Designing a minibinder for a betaproteobacterial metallophosphoesterase

A tyrosine stands out on one strand of the target, offering a ring to lean against and a hydroxyl for hydrogen bonding. The target is a metallophosphoesterase family protein from Betaproteobacteria, possibly a single domain of it, and the binder has 82 residues. All structures and binding effects described here are computed, and none is measured.

Target sequence: MALDLPTIRGNHERQILEADRSSMGASDAFADANITAEQRYWIASLPEQLWLSDEVLLVHGTPGSDLEYFLEVVTASGSRPARQDEAARLAGNTPASLILCGHTHCPRVMQLDDGRLIVNPGSTGLQAYEDSHPFLHRMETGSPHARYAMLERTARGWSARLLAVAYDWHTAAAMARQNGREDWGIALETGFVRHRRAT

Starting binder: GDRDRDDRDRDDDDDRYIYIALLISPGELPDEDILRALAEDMKRRIKEARKLKGRRFIFVANLDLGAAFSEKALEEFEDLLR

In silico complex, binder last:
Amino acid sequence: MALDLPTIRGNHERQILEADRSSMGASDAFADANITAEQRYWIASLPEQLWLSDEVLLVHGTPGSDLEYFLEVVTASGSRPARQDEAARLAGNTPASLILCGHTHCPRVMQLDDGRLIVNPGSTGLQAYEDSHPFLHRMETGSPHARYAMLERTARGWSARLLAVAYDWHTAAAMARQNGREDWGIALETGFVRHRRAT
Amino acid sequence: GDRDRDDRDRDDDDDRYIYIALLISPGELPDEDILRALAEDMKRRIKEARKLKGRRFIFVANLDLGAAFSEKALEEFEDLLR
Repeated sequence: MALDLPTIRGNHERQILEADRSSMGASDAFADANITAEQRYWIASLPEQLWLSDEVLLVHGTPGSDLEYFLEVVTASGSRPARQDEAARLAGNTPASLILCGHTHCPRVMQLDDGRLIVNPGSTGLQAYEDSHPFLHRMETGSPHARYAMLERTARGWSARLLAVAYDWHTAAAMARQNGREDWGIALETGFVRHRRAT
Repeated sequence: GDRDRDDRDRDDDDDRYIYIALLISPGELPDEDILRALAEDMKRRIKEARKLKGRRFIFVANLDLGAAFSEKALEEFEDLLR
């Protein structure tokens, strides 16, 4: 039975579908090796972005790219929160009053000066990661909690609730370590890329 | 079981939706524990919101390498919300 749940695919799913194996990163290659043909067909059927209503747009990164960070900026000195003007530029002339994004795993709400709201719900799984493109940086949520968001149109505008939910992250982290991913073990258990220790 | 469902009486022109937005990413195996904890939390909040009639719920999923390991869990998750 097909899911009756509005769903979009992200940059990793697109890269698995479009790129040959020689251009895949390690995580994409692992996923490619472990999905069934049926799962691959399902992923291929998903859109890259989706209008949920006349006023709500779902994107992975930004309206223009599934690789762009919407609410964060990467510089030579690392990552920082985006400014309003930076996020407004990426939103462009998109006529949504609410844009739901993802990609960075960091829960965040930003009200643009023009009244549009951008929301990243945070991630159900991995709570921190490091990446080197375009510069070395870390995306860190600061806790191991699983995350989602609830969004409601009210008389006063959009209401956003960013939820952080406890679960057995110690077992999840232990399994990541057992599978050879110490970096994921730390990220799942702490929401940071590295253990916080005195040096 | 409770046979009551959100009555979508379109004649009232009530289209207030609550969007439940998820970025589904791998949490390492087993992902079901994470999704189950989320479903339990969501179920409580949905039950509270349903005390105010006219609310409708839309689950929205954004994938980040989660689909390959989570499709069955997403189906079970959807079933928990019926």

That tyrosine is the target's Y148. The binder's first strand pairs with the target's backbone beside it, and the binder's second helix covers it. The binder's third strand runs along the target's P6 to G10, and its third helix reaches the target's W42. Each mutant is built on the running best, initially the starting binder, and compared with it.

What happens with R to L at position 45, L to V at position 63 and A to P at position 68?

Result: Predicted binding is reduced. In the second helix, L45 cannot make the arginine's hydrogen bond to the target's Y148. In the third strand, V63 keeps its backbone pairing but loses the leucine's contacts with the target's T7, E13 and W42, while P68 gives up a backbone bond to the target's Q39. Any of these could contribute.

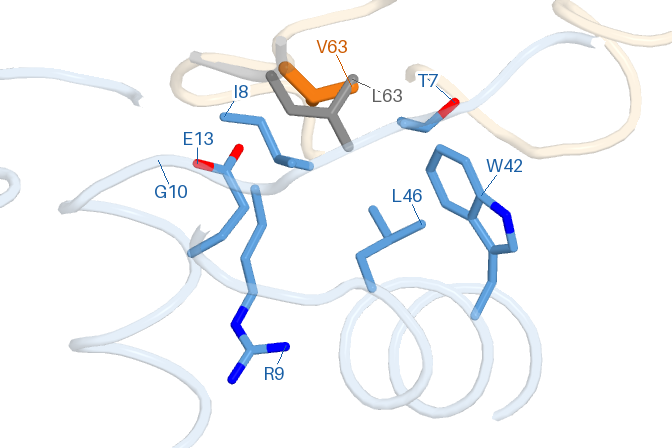
L to V at position 63 near the target's T7, E13 and W42, with the old side chain gray, the new one orange and target residues blue. Here and below, any dashes link polar atoms that lie close in one sampled model; some don't hold up in repeat predictions, and the text doesn't count them.

What about Y to K at position 19, E to Q at position 28, M to D at position 42 and A to K at position 68?

Result: There is a large predicted loss, and the binder moves. In the first strand, Y19 lies against the target's L52, V56 and W158 and pairs with its L151, all of which K19 abandons. Q28 trades the target's M175 and N179 for W184, and D42 brings a charge against the target's Y148. Putting charges on these greasy surfaces is a plausible cause.

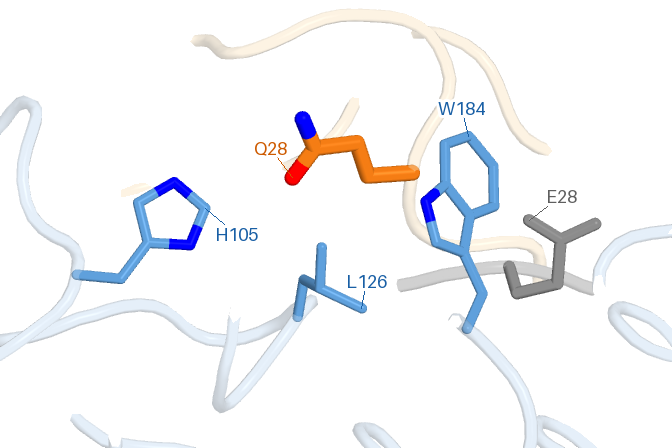
E to Q at position 28 near the target's H105, L126 and W184, with the old binder laid onto the new pose.

How does the design fare with I to Y at position 18, I to S at position 24 and A to T at position 61?

Result: It ranks worse and settles in an altered position. Y18 adds a hydrogen bond to the target's E152, but T61 no longer pairs with the target's P6 and I8, and the binder's L23 leaves the target's G102, H105 and S123. The third strand may need a small side chain at 61.

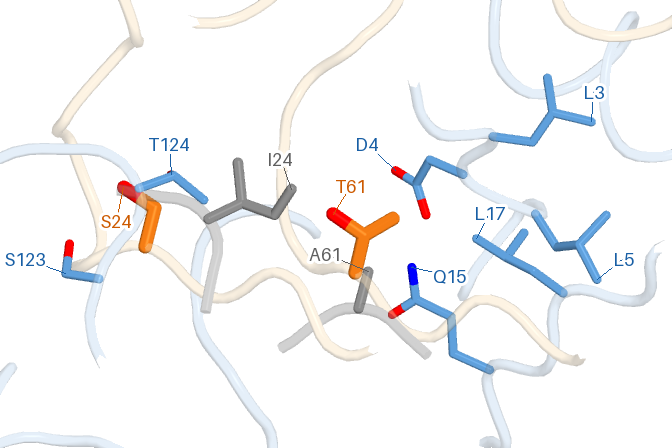
A to T at position 61 and I to S at position 24, with the target's L17, S123 and T124.

What follows from E to Y at position 28, D to S at position 41, A to M at position 67 and F to M at position 69?

Result: Predicted binding is essentially unchanged. Y28 loses a hydrogen bond to the target's N179 but spreads onto its R181, W184 and L188. M67, also in a loop, adds the target's E13 and I35, and S41 preserves the bond to Y148. The extra contact brings no evident benefit, and the running best stays.

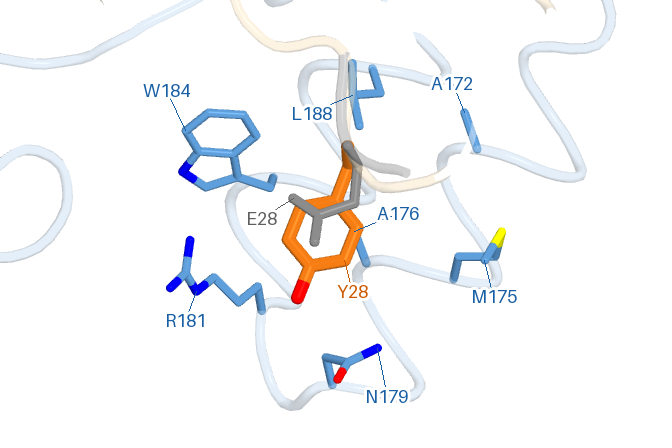
E to Y at position 28 among the target's M175, N179, R181 and W184.

What comes of I to L at position 58, N to H at position 62 and A to S at position 67?

Result: The modelled interaction gets weaker. L58 of the binder still meets the target's P6. In the third strand, H62 reaches the target's C101 but loses the asparagine's hydrogen bond to H60, and S67 lets go of the target's I43. Either loss could matter.

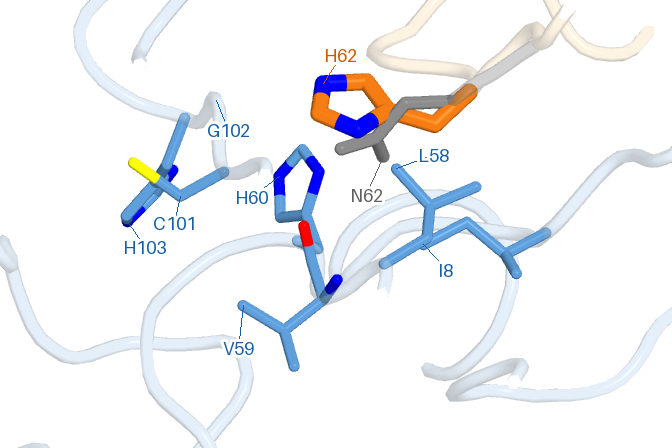
N to H at position 62 beside the target's I8, H60 and C101.

What about I to R at position 24, S to N at position 25, R to F at position 55 and N to V at position 62?

Result: The mutant ranks about the same and is not kept. It docks in another way, with R24 forming a salt bridge to the target's E13 and V62 bonding through its backbone to the target's T124. N25 loses the serine's hydrogen bonds, and F55 loses a salt bridge to the target's E152. Such a rearrangement says little about the original contacts.

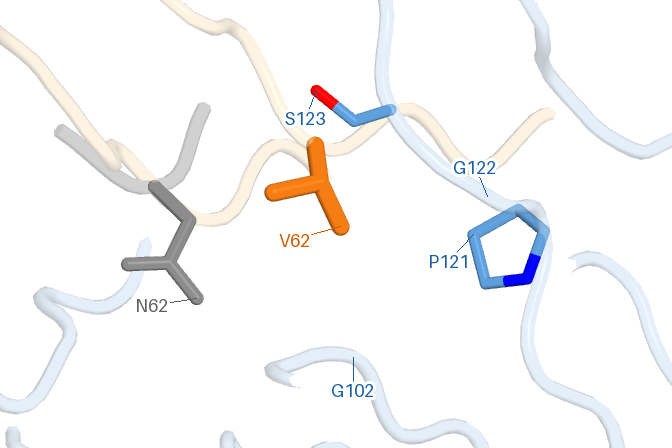
N to V at position 62 near the target's G102, P121 and S123, with the old binder laid onto the new pose.

What happens with A to E at position 37, R to N at position 45 and E to P at position 71?

Result: The predicted effect is neutral, so the running best stands. N45 keeps the hydrogen bond to the target's Y148 and bonds to its R161, replacing a close approach of two positive charges. E37 still rests on the target's Y167, and P71 on its W42. Preserving these contacts may explain the tie.

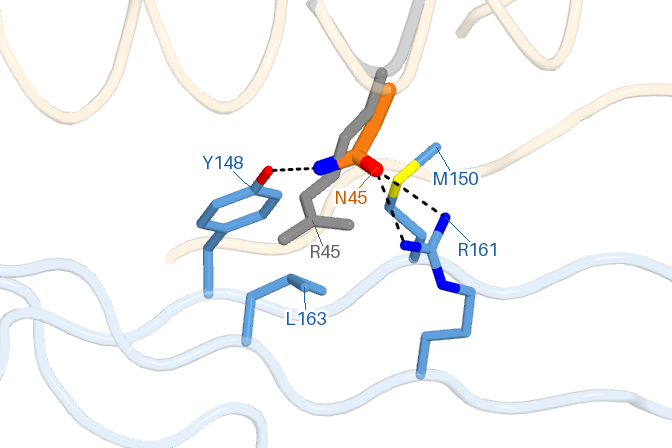
R to N at position 45 with the target's Y148, M150 and R161.

How does the design fare with E to Q at position 28, V to A at position 60, L to I at position 65 and L to Y at position 74?

Result: Predicted binding is about the same, and nothing is carried forward. Q28 and I65 only graze the target, while A60 retains the target's L52 and L58. In the third helix, Y74 adds the target's L5 and a hydrogen bond to T7, perhaps offsetting the looser loops.

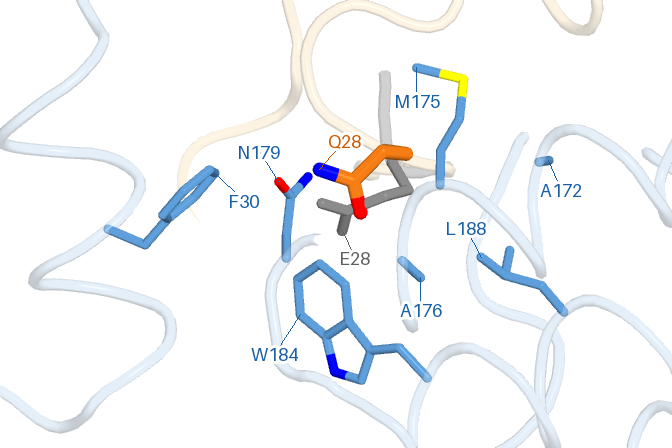
E to Q at position 28 near the target's F30, M175 and N179.

What follows from D to E at position 41, D to G at position 64 and L to I at position 65?

Result: The predicted effect is negative. E41 keeps the aspartate's contacts, but G64 has no side chain to bond with the target's H105 or lie against its H60. I65 again loosens its loop's hold. Since that mutation also appears in the preceding tie, the missing aspartate at 64 is a likelier suspect.

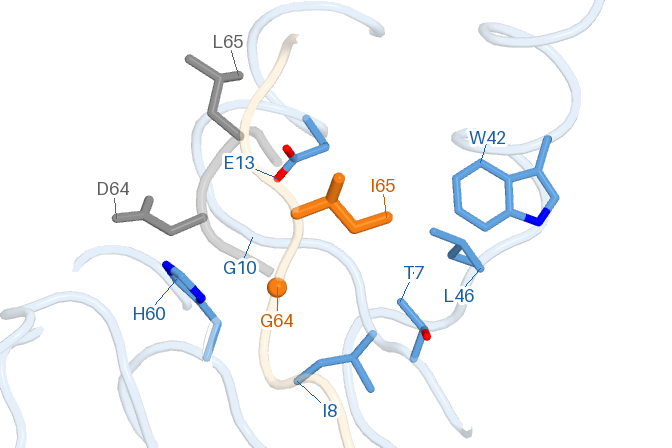
L to I at position 65 and D to G at position 64 near the target's E13 and H60, with the old binder laid onto the new pose.

What comes of I to Y at position 24, L to K at position 38 and E to K at position 75?

Result: The modelled interaction gets much weaker, and the binder adopts another orientation. In the second helix, L38 nestles among the target's T124, A146, Y148 and V165. K38 loses the last two, suggesting that a charge suits this niche poorly. Y24 finds the target's H12 and W184 and may also drive the move.

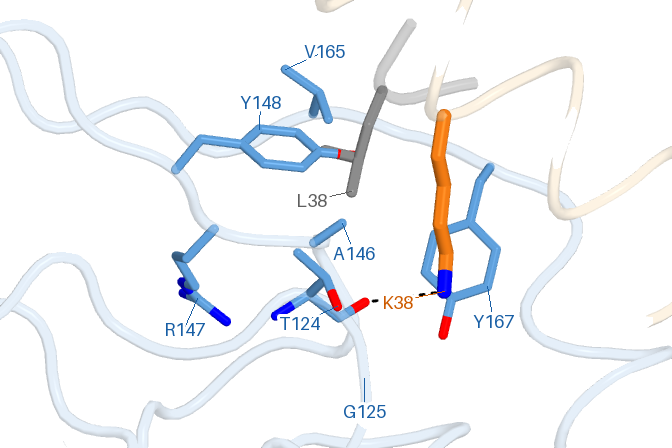
L to K at position 38 with the target's T124, A146, Y148 and Y167.

What about L to I at position 23, S to T at position 25, L to M at position 38 and R to Q at position 55?

Result: This mutant ranks worse. I23 keeps the leucine's contacts and adds the target's G122, but T25 loses the serine's bonds to the backbone of the target's G125 and L126. M38 misses the target's V165, and Q55 cannot form the salt bridge to E152. Several small losses may add up.

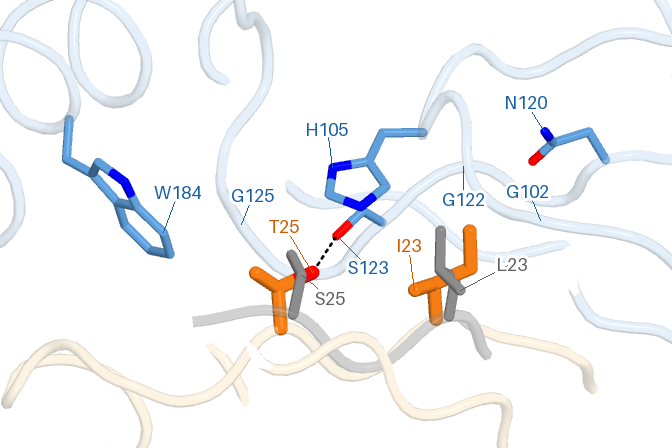
L to I at position 23 and S to T at position 25 beside the target's H105, S123 and G125.

What happens with M to I at position 42, F to Y at position 59 and E to A at position 78?

Result: Predicted binding is improved, and all three mutations enter the running best. I42 keeps a nonpolar contact with the target's Y148, while Y59 only brushes the target's L5, which the phenylalanine lay against. In the third helix, A78 removes a negative charge near the target's D4. Relief of that repulsion is a plausible reason, though no mutant isolates it.

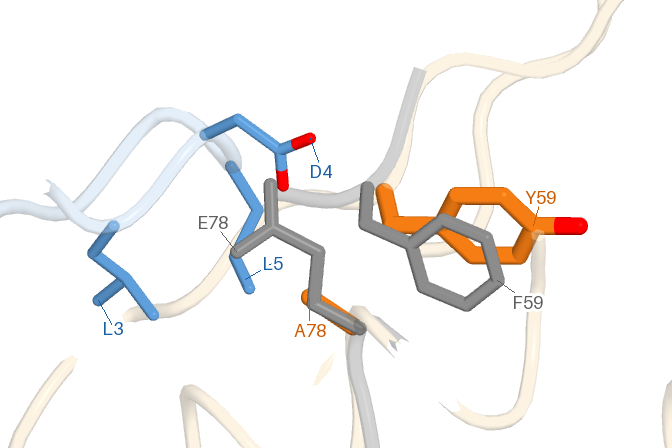
F to Y at position 59 and E to A at position 78 near the target's L3, D4 and L5.

How does the design fare with I to F at position 24, R to M at position 45, E to H at position 71 and D to N at position 79?

Result: There is a predicted loss, along with some repositioning. M45, like the earlier leucine, cannot hydrogen bond to the target's Y148. F24 reaches the target's A31 and I35, which the isoleucine does not, and may pull the binder out of place. H71 stays on the target's W42, and position 79 remains clear of the interface.

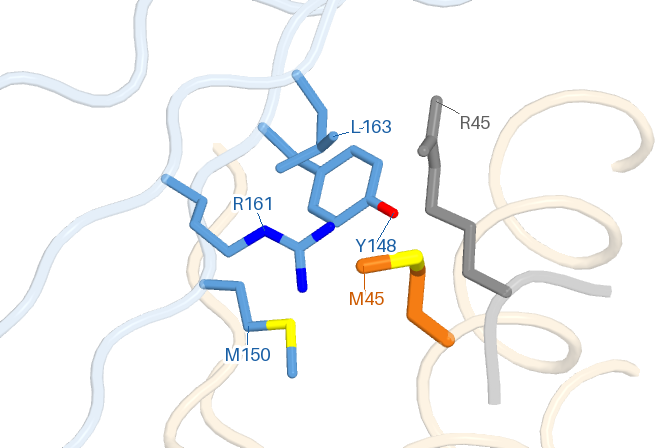
R to M at position 45 with the target's Y148, M150 and L163.

What follows from D to E at position 41, A to K at position 61, L to V at position 63 and F to L at position 69?

Result: Predicted binding is sharply reduced. K61 loses its backbone bond to the target's I8, and V63 loses the target's G10, H60 and W42. E41 still bonds to the target's Y148, and L69 makes no lasting contact. The damage probably centres on the third strand, where both positions have already changed in poorer mutants.

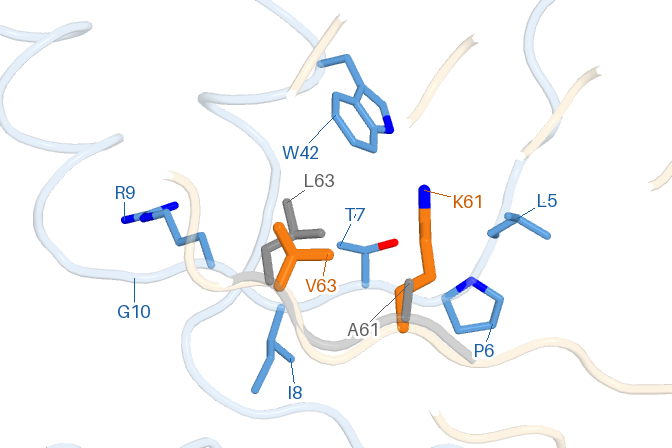
L to V at position 63 and A to K at position 61 along the target's P6 to G10 and W42.

What comes of I to Y at position 34, D to S at position 41 and R to D at position 45?

Result: The mutant ranks far worse, and the binder slides. Y34 adds the target's G125 to the isoleucine's contacts with T124 and Y167, while the binder's S25 loses nearby hydrogen bonds. S41 no longer bonds to the target's Y148, although D45 does. Serine at 41 appears in an earlier tie, so crowding at 34 or the charge reversal at 45 may matter more.

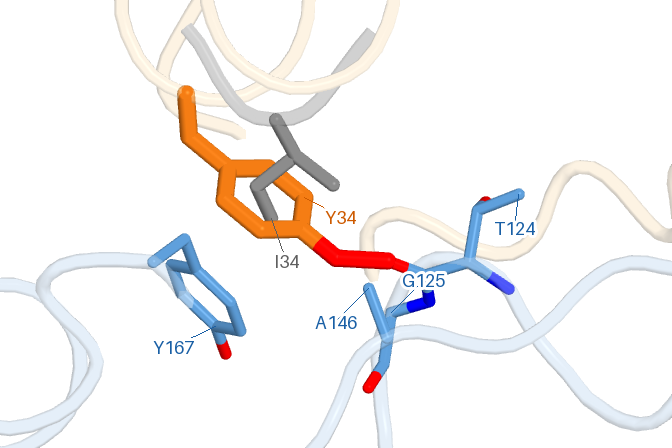
I to Y at position 34 beside the target's T124, G125 and Y167.

What about V to P at position 60, L to G at position 65, E to Q at position 71 and R to Q at position 82?

Result: The predicted effect is positive, and all four mutations are kept. P60, just before the third strand, adds the target's L100 to the valine's contacts with L52 and L58, and may stiffen its loop. G65 sheds the target's H12 and S27 but retains the backbone bond to E13. Q71 stays on the target's W42, and Q82 skims its L3. The binder's E28 also gains a salt bridge to the target's R181. The credit cannot be divided among the mutations.

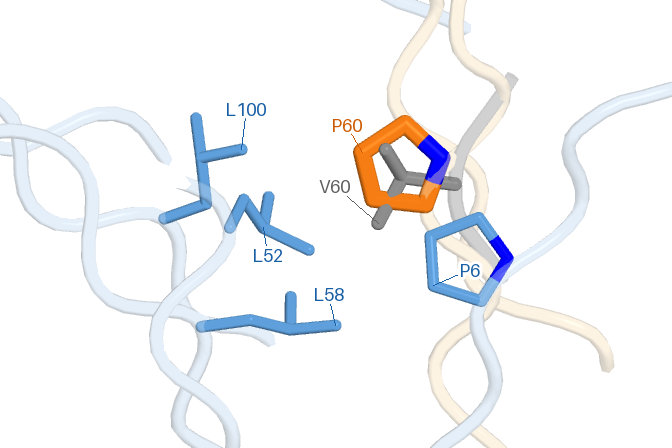
V to P at position 60 with the target's P6, L52, L58 and L100.

This mutant is the overall best, carrying I42, Y59, P60, G65, Q71, A78 and Q82. It ranks far better than the starting binder, and its interface is predicted with confidence.

Final binder: GDRDRDDRDRDDDDDRYIYIALLISPGELPDEDILRALAEDIKRRIKEARKLKGRRFIYPANLDGGAAFSQKALEEFADLLQ

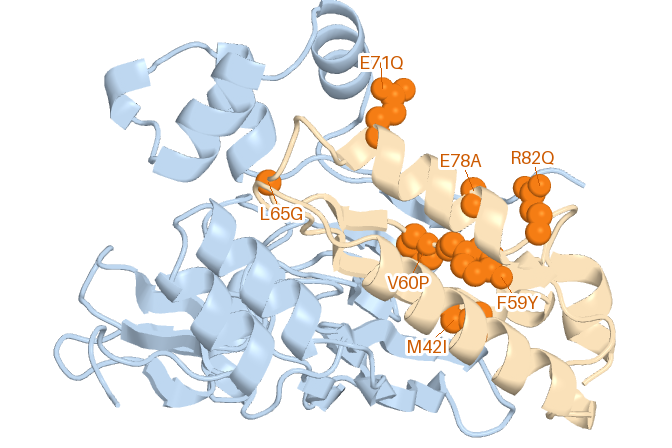
The whole final complex, with the target pale blue, the binder pale orange and side chains that differ from the start as orange spheres.

So what does this target want? The predictions favor two paired binder strands. The first carries an aromatic Y19 against the target's L52, V56 and W158, followed by nonpolar residues at 21 and 23. The third carries a small A61, a leucine at 63 reaching the target's W42, and polar N62 and the adjoining D64 for the target's H60 and H105. Proline at 60 suits the neighbouring leucines of the target.

Around the target's Y148, the predictions favor leucine at 38, a nonpolar residue at 42 and hydrogen bonding side chains at 41 and 45, with isoleucine at 34 against the target's Y167. Positions 28, 65 and 71 appear more tolerant. Because every mutant combines several mutations, the cautions are inferences: avoid charges at 19, 38 and 42, larger side chains at 61, valine at 63, aromatic rings at 24 and 34, greasy or acidic residues at 45, and an acid at 78 near the target's D4.